The target is a WXG100 family protein, a substrate of type VII secretion, and the sequence here may be just one domain of it. The site is mostly helical, with a hydrophobic patch bordered by acidic and basic side chains. The binder is a nanobody (VHH).

Target sequence: MTNANVTAGANHLKHALRDLMEKWEATKATWNDQVRRDFEERQLVPLESAVNAALNGMQELAEVLGRVRFECSDRNDSSW

Starting nanobody: QVQLVESGGGLVQAGGSLRLSCAASGSLDSSYVMGWYRQAPGKQRELVAAIDGDGDTLYGDFVKGRFTISRGNAKNTVYLQMNSLSVEDTAVYYCAASKGWFPLDRADYWGQGTQVTVSS

This is the structural model for those sequences.
Amino acid sequence: MTNANVTAGANHLKHALRDLMEKWEATKATWNDQVRRDFEERQLVPLESAVNAALNGMQELAEVLGRVRFECSDRNDSSW
Amino acid sequence: QVQLVESGGGLVQAGGSLRLSCAASGSLDSSYVMGWYRQAPGKQRELVAAIDGDGDTLYGDFVKGRFTISRGNAKNTVYLQMNSLSVEDTAVYYCAASKGWFPLDRADYWGQGTQVTVSS
Repeated sequence: MTNANVTAGANHLKHALRDLMEKWEATKATWNDQVRRDFEERQLVPLESAVNAALNGMQELAEVLGRVRFECSDRNDSSW
Repeated sequence: QVQLVESGGGLVQAGGSLRLSCAASGSLDSSYVMGWYRQAPGKQRELVAAIDGDGDTLYGDFVKGRFTISRGNAKNTVYLQMNSLSVEDTAVYYCAASKGWFPLDRADYWGQGTQVTVSS
């Protein structure tokens, strides 16, 4: 697993959350009662929190993988 | 204590443009989602545009590319550039700030609102 793969996965997750938000906002035109509010509070608010935590962790992972790859690579490439 | 202060509203002719501004006074976490809602008399408050701390945006369906939200360098100010205005855009525009995208329509902070009136 590479730094680029982790970053691509984070972008995909971010886009999926944004797409969900867009679709959720659209449902308000036909569904805007207490059941909708309860669902949002019980399901979507915690989902967003979990997604944000995952994105933060993936960012930290990408930084670690980048540092490991930098530290493990020979910047002066002695195989020349 | 955070207060949101809107500015830039007013009277404009159809086809015209306005730029709304909203500044947060006080300490607002830069991760807050900030945005704009509008409400015309007798209608539900509806999302116009919102932007999160990473710069990701969401627009209401009626915007259809006419409006652009942006965030100032300090991240506690947002702007709404409104182009190609029509009479249907006449409303009070409220600035809002929320910890997250859900529930944005019950945001933690709201401004007093600024009137936008579009004349034919």

Every structure and binding effect here is a computational prediction, with nothing measured experimentally. Numbering runs sequentially along each chain, with no antibody scheme.

At the start, the nanobody's CDR3 puts Trp101 and Phe102 on the hydrophobic patch, while its Asp105 and Arg106 form salt bridges nearby. CDR2 meets the target between Lys14 and Glu22.

## Candidate 1: positions 100, 102 and 106

With proline in place of Gly100, leucine in place of Phe102 and methionine in place of Arg106, predicted binding is much weaker. No reliable pose emerges, so any explanation rests on the old contacts. Phe102 lies against the target's Met21, Trp24, Leu44 and Val45, and Arg106 pairs with its Glu40 and Glu41. Losing either the ring or the charge could matter, as could stiffening the loop with proline.

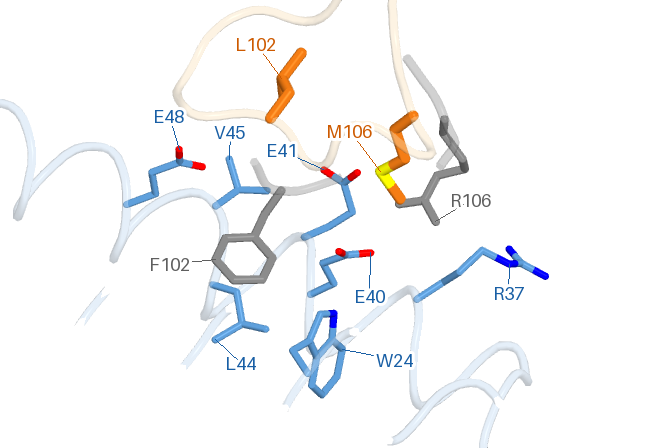
Leu102 and Met106 overlaid on the earlier pose near target Trp24, Glu40 and Glu41, with old side chains gray, new ones orange and target residues blue. Only one of the repeated predictions is pictured each time, with dashes for its possible hydrogen bonds; a bond that most other predictions lack is treated as absent in the text.

## Candidate 2: position 105

Phenylalanine in place of Asp105 is predicted to destabilize the complex. The aspartate forms a salt bridge with target Lys28, although it also sits near the like-charged Glu40. The new pose is uncertain, but a bulky nonpolar ring plausibly suits these charged surroundings poorly.

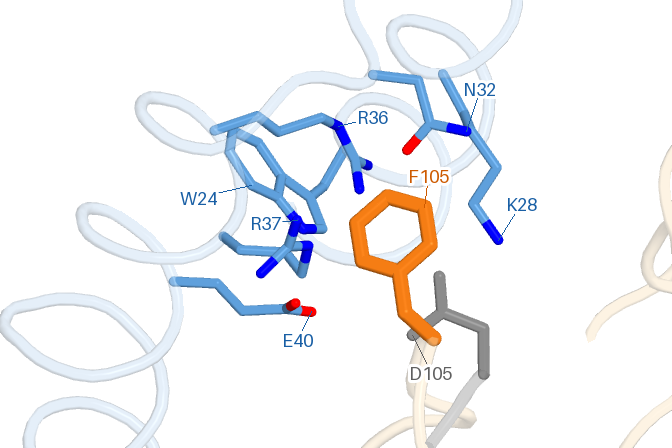
Phe105 overlaid on the earlier pose near target Lys28, Arg36 and Glu40.

## Candidate 3: position 101

Asparagine in place of Trp101 is expected to reduce affinity sharply. The tryptophan rests against target Met21 and Glu48, with a backbone hydrogen bond to the latter. The variant cannot be placed with confidence; a small polar amide probably cannot replace the indole's broad packing surface.

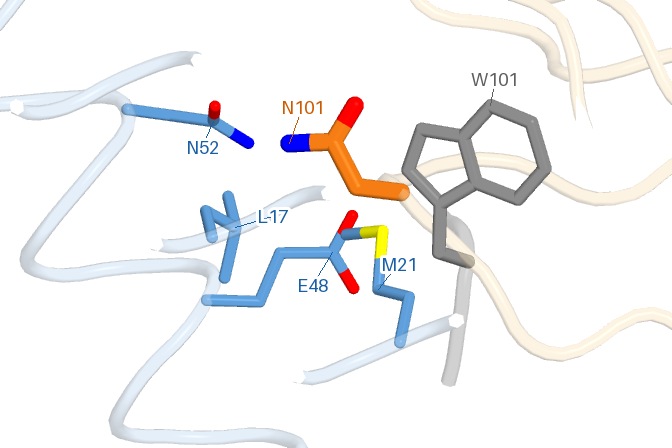
Asn101 overlaid on the earlier pose near target Leu17, Met21 and Glu48.

## Candidate 4: positions 58, 100 and 101

Histidine in place of both Leu58 and Gly100, with phenylalanine in place of Trp101, is expected to hurt badly. Leu58 in CDR2 normally touches target Met21 and Glu22, while Gly100 only grazes Glu48. Packing around Met21 may suffer from both loops, but without a dependable pose the three effects cannot be separated.

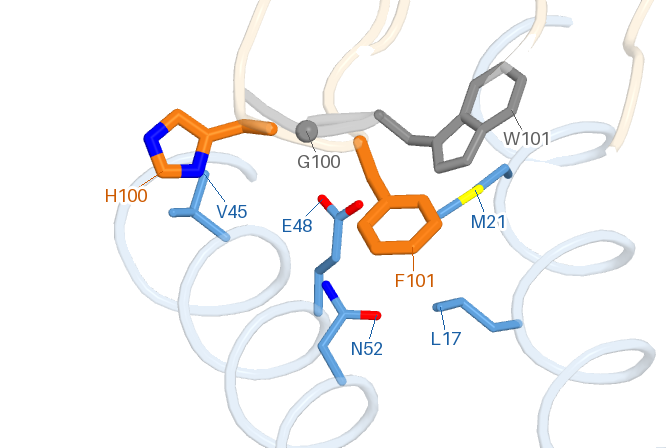
Phe101 and His100 overlaid on the earlier pose near target Met21, Val45 and Glu48.

## Candidate 5: positions 101, 103 and 105

Leucine in place of Trp101, glycine in place of Pro103 and isoleucine in place of Asp105 give weaker predicted binding. They remove the indole on target Met21, the proline against Glu40 and the charge facing Lys28. Any of these could contribute, and where the replacements sit is unresolved.

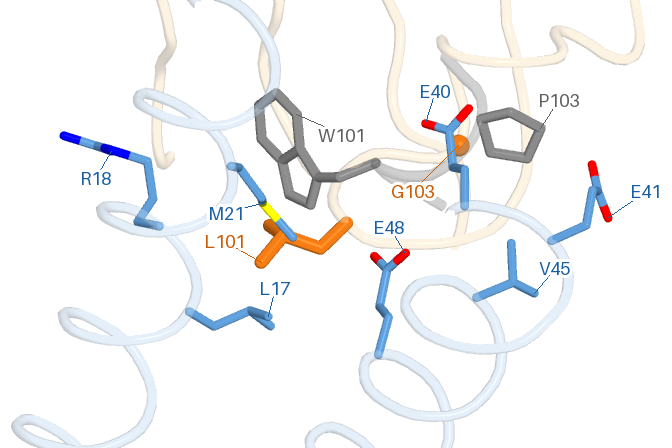
Leu101 and Gly103 overlaid on the earlier pose near target Met21, Glu40 and Glu48.

## Candidate 6: position 57

Alanine in place of Thr57 is predicted to stabilize the complex. The threonine, in CDR2, has a backbone hydrogen bond to target Arg18, whereas alanine hardly reaches that residue. Elsewhere, Trp101 gains packing against target Leu17, and Arg106 against Glu41. The benefit may therefore come from a small shift in how the nanobody sits. This becomes the best design so far, and Ala57 carries forward.

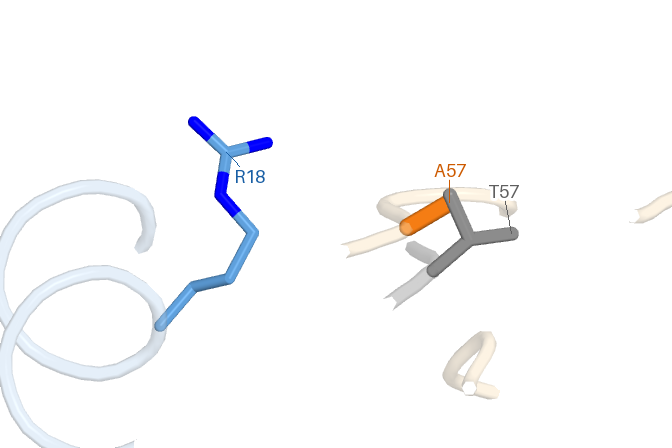
Alanine in place of Thr57 beside target Arg18.

## Candidate 7: positions 56, 102 and 106

Asparagine in place of Asp56, leucine in place of Phe102 and lysine in place of Arg106 are expected to reduce affinity greatly. Asparagine cannot keep the salt bridge to target Lys14, and lysine may pair with Glu40 and Glu41 differently from arginine. Losing the Phe102 ring is a suspect shared with candidate 1, though neither isolates it or yields a trustworthy pose.

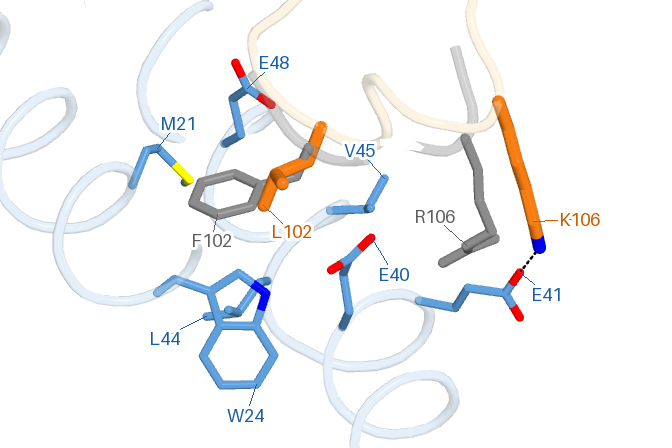
Leu102 and Lys106 with target Met21, Trp24, Glu40 and Glu41.

## Candidate 8: positions 57 and 105

With glutamate in place of Ala57 and glutamine in place of Asp105, predicted binding is far weaker. Glutamine gives up the charge that pairs with target Lys28. A glutamate near target Arg18 might look attractive, but there is no reliable pose to support such a pairing, and the old contacts do not explain the size of the loss.

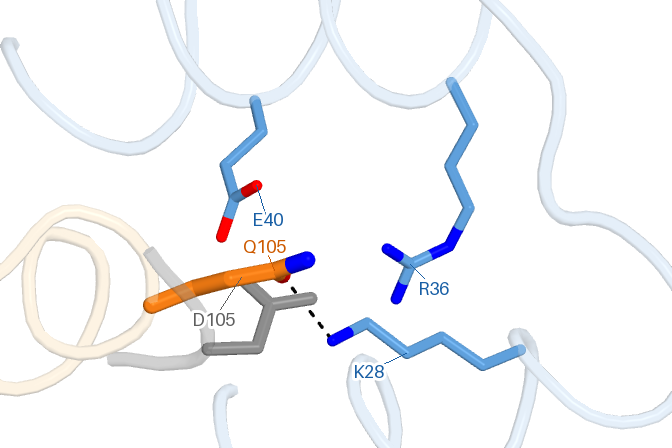
Glutamine in place of Asp105 with target Lys28, Arg36 and Glu40.

## Candidate 9: position 103

Arginine in place of Pro103 leaves predicted binding essentially unchanged. Where proline touches target Glu40, arginine lies along Glu41 and Val45 and forms a salt bridge with Glu41. However, the binder's Asp54 and Asp56 lose their bridges to target Lys14, and Trp101 loses contact with Leu17. Gains and losses appear to cancel, and the substitution is not kept.

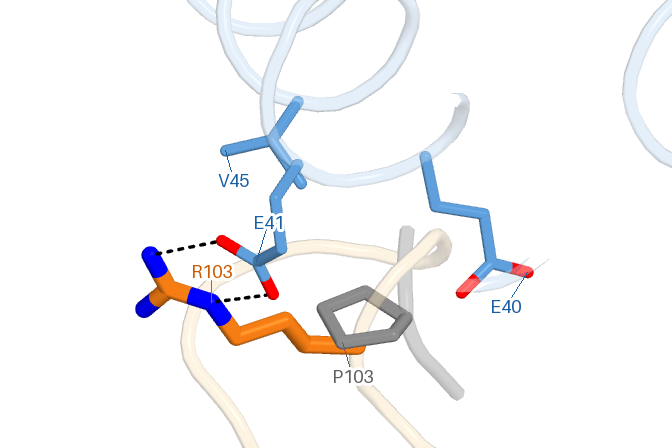
Arginine in place of Pro103 with target Glu40, Glu41 and Val45.

## Candidate 10: positions 101 and 102

Asparagine in place of Trp101 plus valine in place of Phe102 is predicted to destabilize the complex severely. Together the two rings cover the target's Leu17, Leu20, Met21, Trp24, Leu44 and Val45. The smaller replacements presumably leave much of this patch bare, and no convincing pose is found.

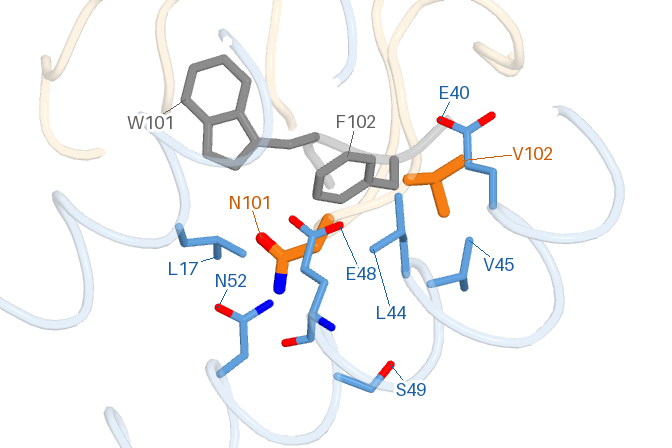
Asn101 and Val102 overlaid on the earlier pose near target Leu17, Leu44, Val45 and Glu48.

## Candidate 11: position 105

Glycine in place of Asp105 is expected to hurt. The salt bridge to target Lys28 disappears, and glycine makes no lasting contact. Phe102 and Pro103 also come away from target Glu40. A new bridge between the binder's Asp52 and target Lys14 apparently does not compensate.

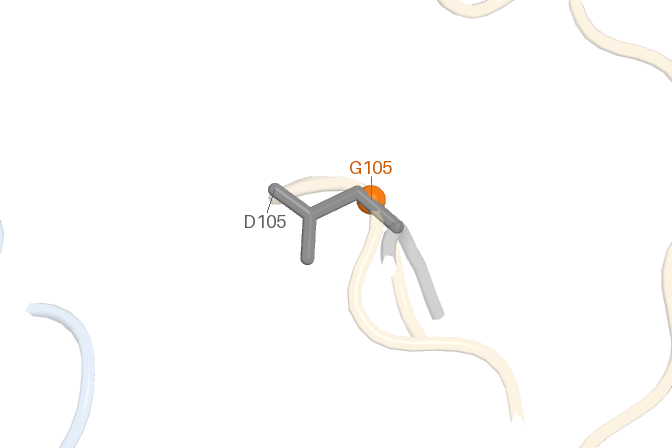
Glycine in place of Asp105, with the old binder overlaid on the new pose and no target residue close enough to draw.

## Candidate 12: positions 54, 58 and 102

Alanine in place of Asp54, phenylalanine in place of Leu58 and tyrosine in place of Phe102 make predicted binding much weaker. Alanine cannot bridge to target Lys14, the larger residue at 58 could crowd Arg18 and Met21, and tyrosine brings a hydroxyl to a largely nonpolar patch. With the pose uncertain, all three remain possible causes.

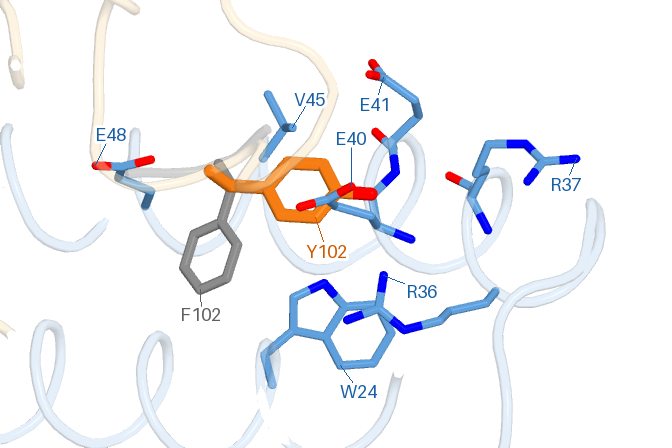
Tyr102 overlaid on the earlier pose near target Trp24, Glu40 and Val45.

## Candidate 13: positions 52, 105 and 108

Asparagine in place of Asp52, glycine in place of Asp105 and glutamate in place of Asp108 are expected to enhance affinity. None of the new residues holds a steady contact with the target. The bridges from Asp105 to target Lys28 and from Asp56 to Lys14 are lost, and Pro103 moves from target Glu40 to Val45.

The contacts do not readily explain the gain. Since Gly105 alone is unfavorable in the same background, the substitution at 52, at 108 or at both seems to make the difference, perhaps through loop shape. All three join Ala57 in the best design so far.

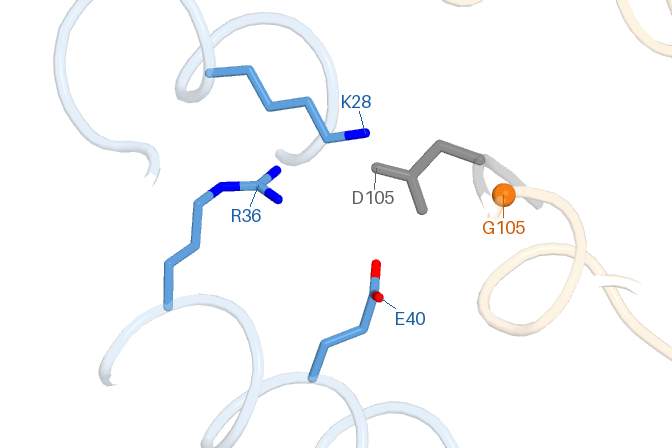
Glycine in place of Asp105 with target Lys28, Arg36 and Glu40.

## Candidate 14: positions 98 and 103

With alanine in place of Ser98 and arginine in place of Pro103, predicted binding is stronger. Position 98 has no stable target contact before or after. Arg103 rests on target Val45, as the proline does, without the salt bridge seen in candidate 9, and Phe102 loses contact with Glu40. Positive charge may suit this acidic stretch of the target, or alanine may help shape CDR3, but neither is isolated here. Both carry forward.

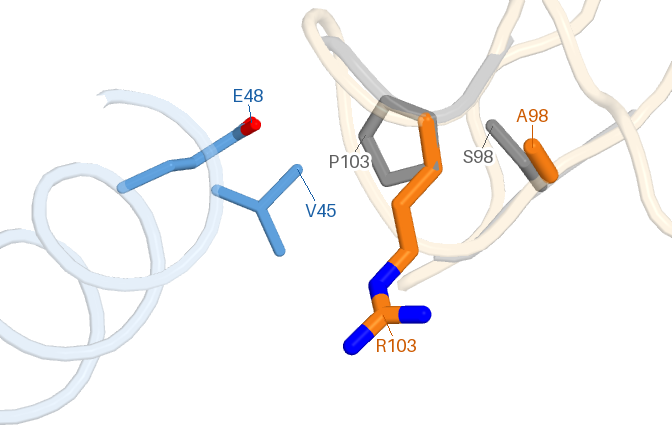
Arg103 and Ala98 with target Val45 and Glu48.

## Candidate 15: position 102

Histidine in place of Phe102 is expected to reduce affinity steeply. It keeps the backbone hydrogen bond to target Glu48 and most of the same neighbors, losing Leu20 and gaining Glu40. Similar contacts can hide different chemistry: the smaller, polar imidazole probably pays a price for leaving water to sit among hydrophobic side chains.

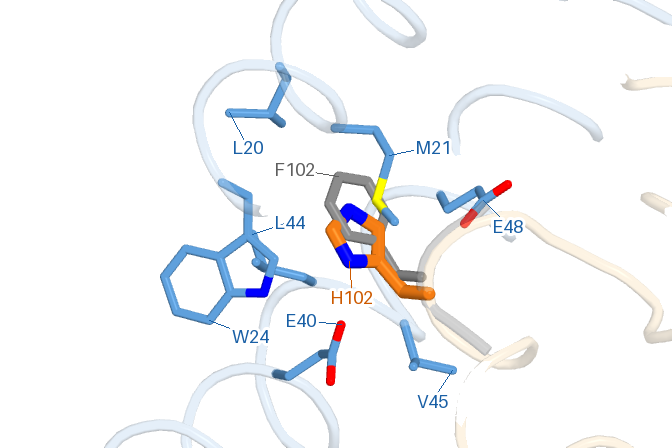
Histidine in place of Phe102 among target Leu20, Met21, Trp24 and Leu44.

## Candidate 16: positions 58 and 102

Isoleucine in place of Leu58 with glycine in place of Phe102 is predicted to destabilize the complex. Isoleucine still touches target Arg18 and Glu22 but misses Met21. Glycine keeps only the backbone hydrogen bond to Glu48, and Trp101 parts from Arg18. Lost packing is the likely cause, although it does not explain why the penalty is milder than with histidine.

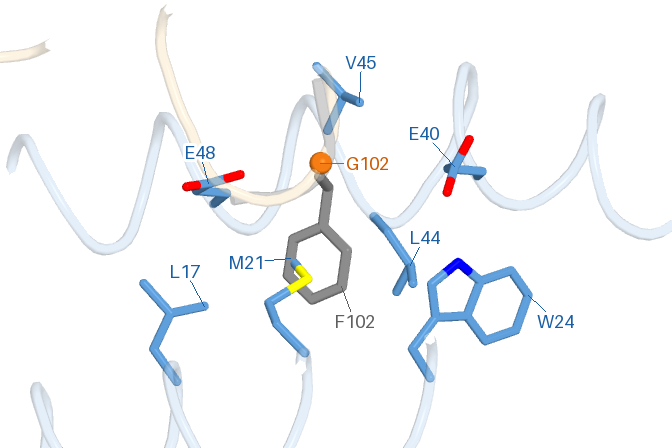
Glycine in place of Phe102 with target Met21, Trp24, Leu44 and Glu48.

## Candidate 17: position 102

Leucine in place of Phe102, now on its own, is expected to hurt greatly. Phenylalanine spans the patch from target Leu20 to Val45, while the leucine variant has no dependable pose. Hydrophobicity alone seems insufficient, which suggests that the ring's flat shape matters too.

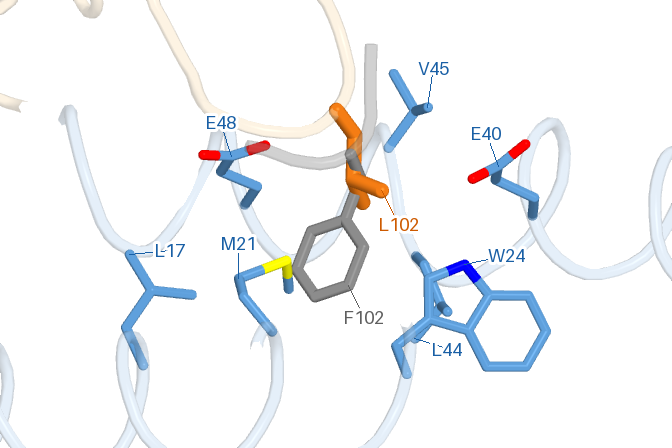
Leucine in place of Phe102 with target Met21, Trp24, Leu44 and Val45.

## The resulting design

Candidate 14 is the best overall, with far stronger predicted binding than the start and a moderately confident modelled interface. Its substitutions are Asn52, Ala57, Ala98, Arg103, Gly105 and Glu108.

Final nanobody: QVQLVESGGGLVQAGGSLRLSCAASGSLDSSYVMGWYRQAPGKQRELVAAINGDGDALYGDFVKGRFTISRGNAKNTVYLQMNSLSVEDTAVYYCAAAKGWFRLGRAEYWGQGTQVTVSS

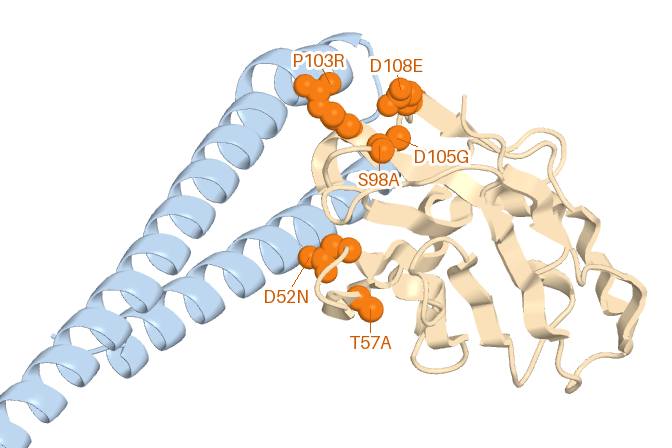
The final complex, with the target pale blue, the binder pale orange and side chains that differ from the start as orange spheres.

Above all, the predictions favor tryptophan at binder position 101 and phenylalanine at 102, covering the hydrophobic patch around target Met21 and making backbone hydrogen bonds to Glu48. Leu58 adds packing on the same methionine. Around this core, the best design keeps complementary charges, Asp54 facing target Lys14 and Arg106 facing Glu40, though positions 54, 58 and 106 are never changed alone. Framework residues Gln44 and Leu47 meet target Asn32 and Glu25 and are untested.

The predicted gains come from outside the aromatic pair. Alanine is favored over threonine at 57, position 103 accepts proline or arginine, and glycine at 105 is favorable only in combination with the substitutions at 52 and 108. The predictions argue against a bulky hydrophobic residue at 105 and, most strongly, against trading either central ring for something smaller, aliphatic or more polar.